Client: My target is a carrier domain-containing protein from Streptomyces, possibly just one domain of it: MSSVDSLGSTDRTELFDEVRTILVEQCETSPEVAGKLTENDPMSRLGLDSITLAYVFTYFEQKHDLTFENDDIDPLRYTTVGELLDVLATRISEAAAEAR

My starting binder is this antibody Fv: VH: QVQLQQSDAELVKPGASVKISCKASGYDFTRDIMHWAKQKPEQGLEWIGYIDPDSGRAKYNEKFKGKATLTADKSSSTAYMQLNSLTSEDSAVYFCKRFFPPHWGQGTTLTVSS VL: DIQMTQSPASLSVSVGETVTITCRASENILGLLAWYQQKQGKSPQLLVYAASNLADGVPSRFSGSGSGTQYSLKINSLQSEDFGSYYCQHDYGTHWTFGGGTRLEIK

Predicted complex (target, then binder):
Amino acid sequence: MSSVDSLGSTDRTELFDEVRTILVEQCETSPEVAGKLTENDPMSRLGLDSITLAYVFTYFEQKHDLTFENDDIDPLRYTTVGELLDVLATRISEAAAEAR
Amino acid sequence: QVQLQQSDAELVKPGASVKISCKASGYDFTRDIMHWAKQKPEQGLEWIGYIDPDSGRAKYNEKFKGKATLTADKSSSTAYMQLNSLTSEDSAVYFCKRFFPPHWGQGTTLTVSS
Amino acid sequence: DIQMTQSPASLSVSVGETVTITCRASENILGLLAWYQQKQGKSPQLLVYAASNLADGVPSRFSGSGSGTQYSLKINSLQSEDFGSYYCQHDYGTHWTFGGGTRLEIK
């Protein structure tokens, strides 16, 4: 087990679960839709406008002490949920490495 | 129903410290960020900082570094703000606030009086 | 830090009038802007989030708009319960600021 429990959102499963939780609690996604999401689902399945997606990114900035570029927050950059998770995981991992 | 219940008003002397609490209910305390703000009478709001209750990591407005210390107790779902070396400039109402969706505590009035 | 410039600082108006309050951010905040109403002695109450989304229970006479660096709160047909202070706040990034506030008073 990685010693990055303080960075537990870099675990892919935990990260996806964190995103599902945000969708349900903060973005009004039904628990059924959030629970059935897969990484291959198109981003449109999330039903988020660009501003709500920016809130998701801002949550992760605060949680993981990182900074996304404006281009990261552009919804047109992501075709699938997996592509969003890739960027989140990469930036979280980069932030963890810089903290040491 | 999300609620943020803050501790009671405090009357303290200059130079003392105080610890204000904010007990969260109605959501998973460890899955959202807690912010703190200050409001002096007849003045606007100032952001103090935030804490991630899961990791205990906090970030501060530069103005409040050394003045405020933010902590969280996951087992009681309670965030804390300690204010040190109190002066009359610290007399204000202090609020906790959930990041998103925003919910505010009711405020804790601090009066620093010689 | 992203500075928020809110105007006007105060406004004296009559019931039934339409009011517009503005906030300008020193940098693009991507629509991550909230508007709050605060009555004397009370905590702030959310009116609008994400620039234009009305919070639950907020009357439809309130509306928010804007993007980039320019944002507005509009109150149509102002009611007596709308008097108080209004604040904008950006939710972008890790360094948050509030606008200086607008006191809305009865003329």

How does it sit?

Consultant: All structures and outcomes here are predictions, with no experiment behind them. Numbering is sequential along each chain; H: and L: mark the antibody's heavy and light chains, and unprefixed residues are the target's.

Both chains meet the helix running from Ile51 to His64. The light chain covers Ile51, Ala54 and Tyr55, while the heavy chain takes Tyr59, Lys63 and nearby Asp65 and reaches across to Gln26. Both touch Gln62. Each edit goes into the template, the best design so far.

Client: Will the target be bound less tightly after L:Asp91 to Glu?

Consultant: No, more tightly, by prediction. Both acids in this CDR-L3 position lie against Tyr55 and hydrogen-bond to it. The contacts don't explain the gain, though the longer side chain may reach more comfortably. This variant becomes the template.

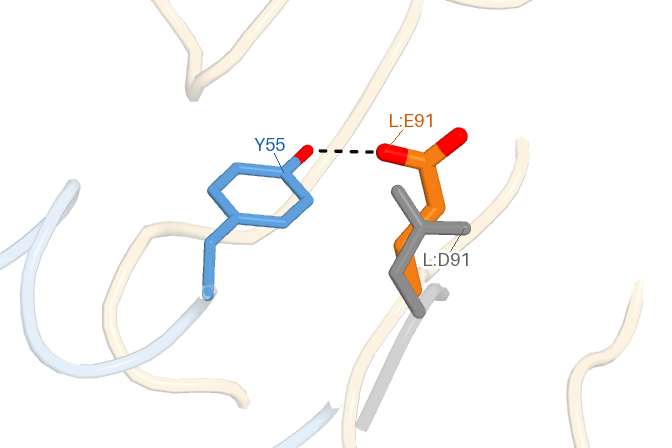
L:Asp91 to Glu beside Tyr55, with the old side chain gray, the new one orange and target residues blue. The close-ups each come from a single predicted structure, whose polar contacts are dashed; some don't hold up in repeat predictions, and the text doesn't count them.

Client: How should the H:His35 to Lys variant rank against the template?

Consultant: Far below it in predicted binding. The CDR-H1 histidine hydrogen-bonds to Gln62, and with lysine the complex cannot be placed reliably. A flexible, charged chain probably substitutes poorly for a compact ring here.

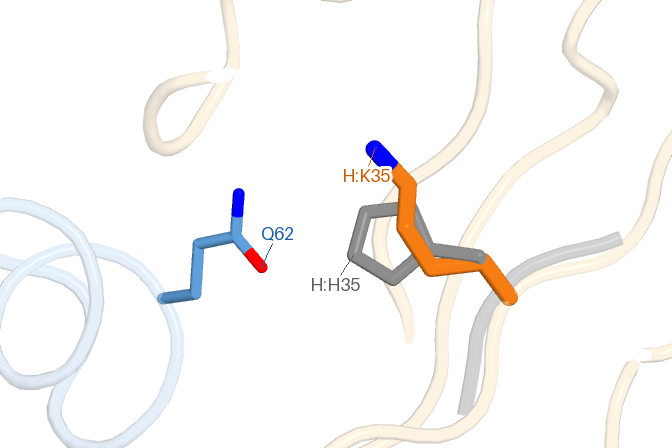
H:His35 to Lys near Gln62, with the variant laid onto the template's pose.

Client: Rate L:Ala50 to Asp for binding.

Consultant: Harmful, the prediction says. This CDR-L2 alanine nestles against Ile51 and Tyr55, whereas aspartate keeps only Ile51. A charge likely sits badly on that greasy surface.

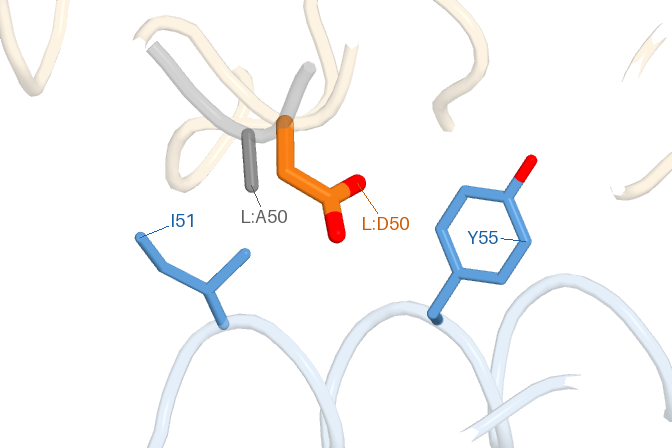
L:Ala50 to Asp beside Ile51 and Tyr55.

Client: Does H:Tyr50 to Arg give the target a stronger partner?

Consultant: No, a weaker one is expected. Arginine in this CDR-H2 position still rests on Gln62 and adds a salt bridge to Asp65, but L:Thr94 loses touch with Gln62. The new charge pair apparently cannot make up for the aromatic ring.

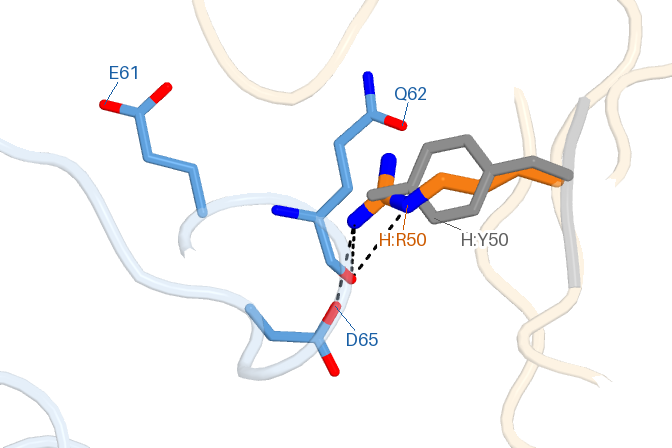
H:Tyr50 to Arg with Glu61, Gln62 and Asp65.

Client: Will binding be looser after H:Arg57 to Lys?

Consultant: Yes, it is predicted to loosen. The CDR-H2 arginine lies along Asp65 and hydrogen-bonds to the backbone of Lys63. Lysine forms a salt bridge with Asp65 but gives up the backbone bond, so positive charge alone seems insufficient.

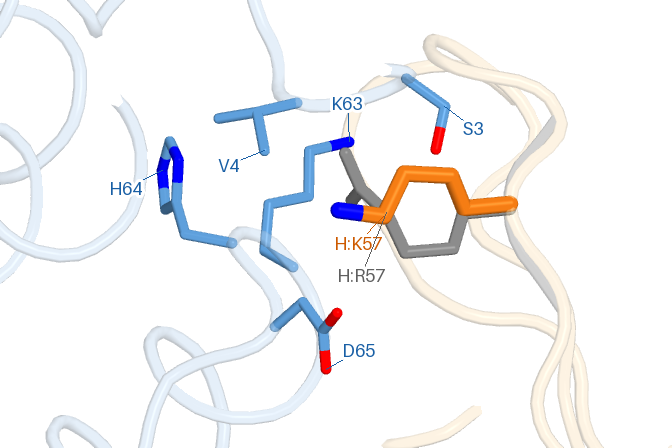
H:Arg57 to Lys with Ser3, Val4, Lys63, His64 and Asp65.

Client: Where does H:Arg57 to Ala rank?

Consultant: Far below the template in computed binding, with no dependable placement of the complex. A methyl group cannot donate the hydrogen bond to Lys63 and is presumably too short to cover Asp65.

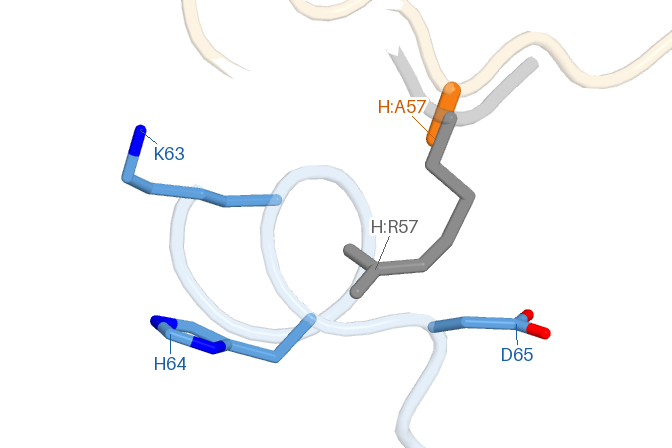
H:Arg57 to Ala near Lys63, His64 and Asp65.

Client: How would you rate H:Arg57 to Leu?

Consultant: Most likely harmful to predicted binding. Leucine touches His64 and Asp65 but cannot bond to the Lys63 backbone. Taken together, these variants suggest that bulk preserves part of arginine's contribution and its hydrogen-bonding tip supplies more.

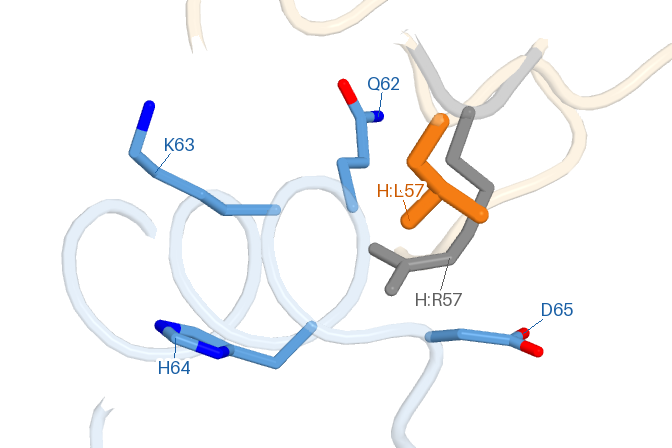
H:Arg57 to Leu with Gln62, Lys63, His64 and Asp65.

Client: Could H:Tyr50 to Thr make a stronger partner?

Consultant: No, it is modelled as far weaker, and its pose is uncertain. Threonine is probably too short to support Gln62 as tyrosine does. Arginine keeps that contact and costs less, which points to a need for size.

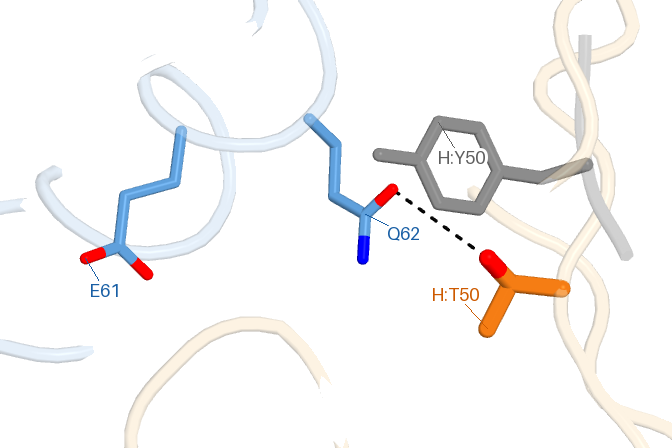
H:Tyr50 to Thr near Glu61 and Gln62.

Client: Is the target held less tightly after L:Trp96 to Ser?

Consultant: No, about equally tightly in the prediction. The CDR-L3 tryptophan only grazes Thr58 and Gln62. Serine makes no lasting contact, while H:Phe99 picks up Tyr55. The large ring seems to contribute little, but with no gain the template keeps it.

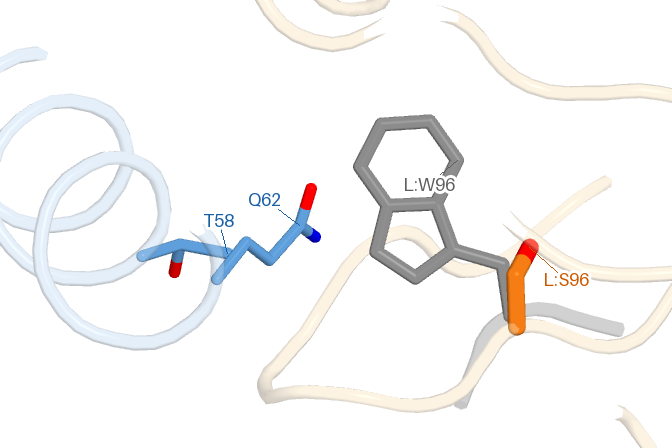
L:Trp96 to Ser near Thr58 and Gln62.

Client: How does the H:Pro102 to His variant rank?

Consultant: Above the template in predicted binding. The CDR-H3 proline has no stable target contact, and histidine only brushes Tyr55, so the benefit looks indirect. H:Arg98 gains a salt bridge to Glu25, L:Tyr49 bonds to Glu28, and H:Asp32 trades Gln26 for the Lys63 backbone, although H:Pro101 also leaves Gln26. Removing a rigid proline may let the loop resettle. This is the new template.

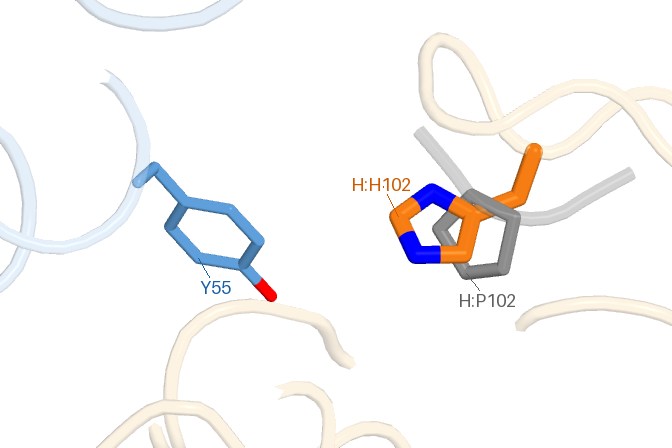
H:Pro102 to His beside Tyr55.

Client: Rate L:Thr94 to Asp.

Consultant: Harmful, going by the prediction. This CDR-L3 threonine sits against Glu61 and Gln62. Aspartate loses both contacts and comes close to Asp65, where the like charges probably repel. The bonds from H:Asp32 to Lys63 and from L:Tyr49 to Glu28 also go.

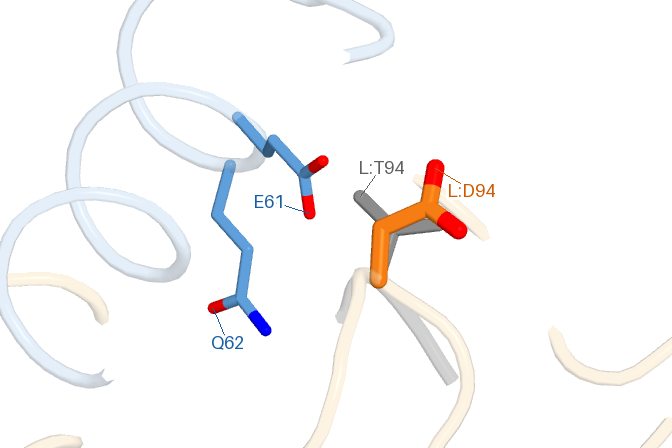
L:Thr94 to Asp near Glu61 and Gln62.

Client: Does L:Gly93 to Pro give a stronger partner?

Consultant: No, a weaker one is predicted. The CDR-L3 glycine hydrogen-bonds to Gln62 through its backbone. Proline, which lacks an amide hydrogen and restricts the loop, loses that bond. CDR-H1 gains contacts with Thr21 and Gln26, but the links from H:Arg98 to Glu25 and from L:Tyr49 to Glu28 disappear.

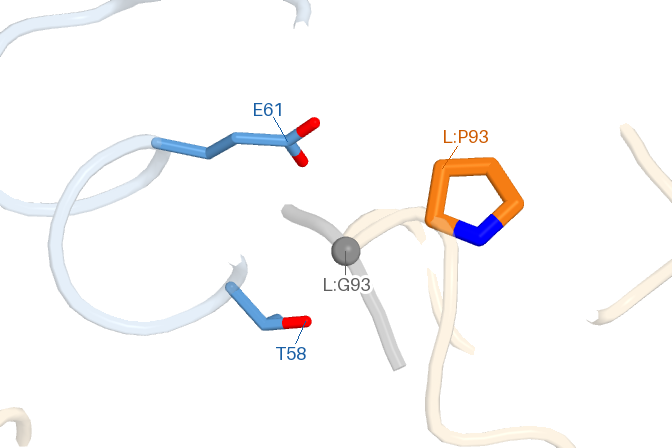
L:Gly93 to Pro near Thr58 and Glu61.

Client: Will the grip be looser after L:Leu32 to Lys?

Consultant: Yes, much looser, as modelled. The CDR-L1 leucine covers Ile51, Ala54 and Tyr55. Lysine abandons that patch to hydrogen-bond with Thr58, and CDR-H1 loses backbone bonds to Tyr59 and Lys63. The charge probably avoids the nonpolar surface and unsettles the wider fit.

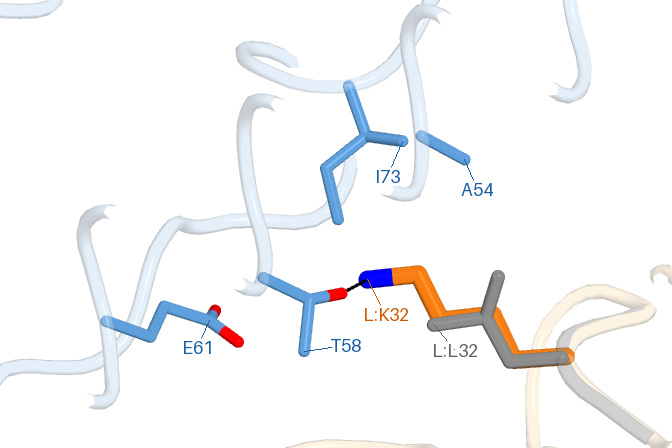
L:Leu32 to Lys with Ala54, Thr58, Glu61 and Ile73, the old binder laid onto the new pose.

Client: Where should H:Pro101 to Asn rank?

Consultant: Above the template for expected binding. In CDR-H3, proline merely leans on Glu25. Asparagine hydrogen-bonds to both the side chain and backbone of Glu25, and its own backbone bonds to Gln26. H:Phe100 also gains Thr21 and Tyr59, and H:Arg31 pairs with Glu14. This polar edge seems to reward hydrogen-bond donors, which proline lacks. The variant becomes the template.

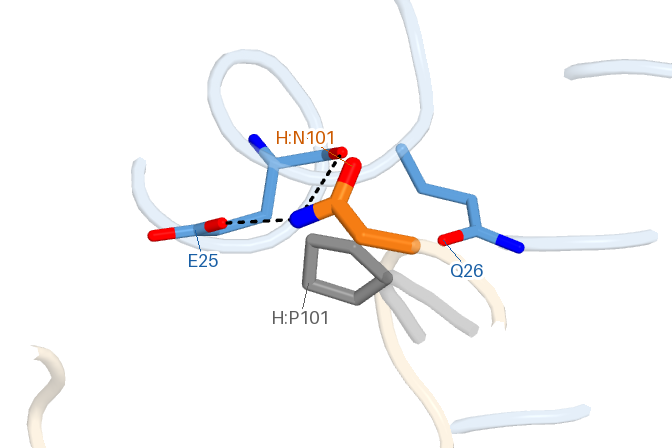
H:Pro101 to Asn beside Glu25 and Gln26.

Client: How do you rate L:Leu32 to Met?

Consultant: Most likely neutral for predicted binding. Methionine keeps Ala54 and Tyr55 and exchanges Ile51 for Thr58, while H:Arg31 trades Glu14 for Asp17 and Thr21. Set beside lysine, this suggests that nonpolar character matters more than exact shape. Leucine stays.

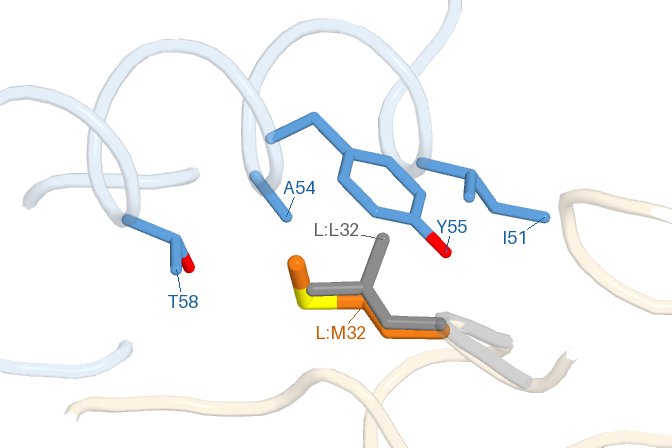
L:Leu32 to Met with Ile51, Ala54, Tyr55 and Thr58.

Client: Is H:Asp52 to Glu a stronger partner for the target?

Consultant: No, it is computed to be weaker. Either acid in this CDR-H2 position touches Lys63 and forms a salt bridge with it, so the local contacts leave the drop unexplained. The extra length may nudge the binder, since L:Tyr92 loses its bond to Asn70 and L:Trp96 comes off Gln62.

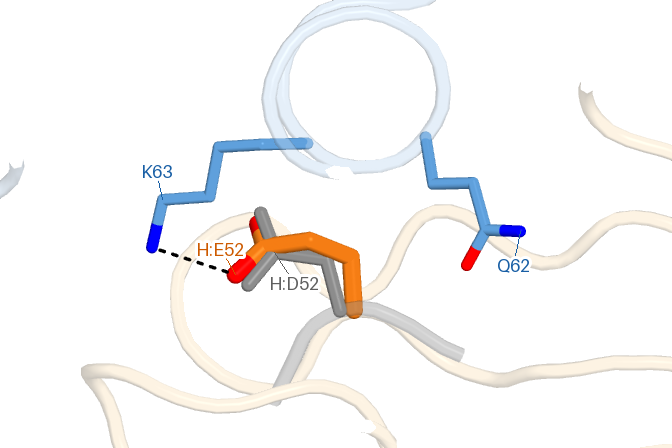
H:Asp52 to Glu beside Gln62 and Lys63.

Client: Which design is best overall?

Consultant: The one combining L:Asp91 to Glu, H:Pro102 to His and H:Pro101 to Asn. Its predicted binding is far better than the start's, and its interface is modelled with confidence.

Its sequence is: VH: QVQLQQSDAELVKPGASVKISCKASGYDFTRDIMHWAKQKPEQGLEWIGYIDPDSGRAKYNEKFKGKATLTADKSSSTAYMQLNSLTSEDSAVYFCKRFFNHHWGQGTTLTVSS VL: DIQMTQSPASLSVSVGETVTITCRASENILGLLAWYQQKQGKSPQLLVYAASNLADGVPSRFSGSGSGTQYSLKINSLQSEDFGSYYCQHEYGTHWTFGGGTRLEIK

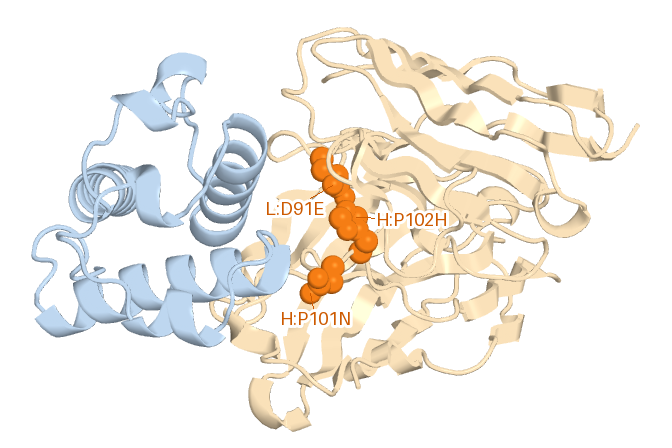
The whole final complex, with the target pale blue, the binder pale orange and side chains that differ from the start as orange spheres.

Client: So what does this target want from a binder?

Consultant: The predictions favor nonpolar cover for Ile51, Ala54 and Tyr55, from leucine or methionine at L:32 and alanine at L:50, with glutamate at L:91 bonding to Tyr55. Around Gln62 they favor histidine at H:35, a large aromatic at H:50, glycine at L:93 and uncharged threonine at L:94. Lys63 suits the short acid at H:52 and arginine at H:57, which reaches its backbone.

In CDR-H3, H:Phe99 and H:Phe100 cover the surface around Tyr59, though neither is tested by an edit. Asparagine at H:101 is favored for bonding to Glu25 and Gln26, as is histidine over proline at H:102.

The predictions argue against charges on the nonpolar patch, an acid near Asp65, lysine at H:35, proline at L:93 and small side chains at H:50 or H:57. They also caution against trading a well-fitted ring or a backbone hydrogen bond for a salt bridge to Asp65.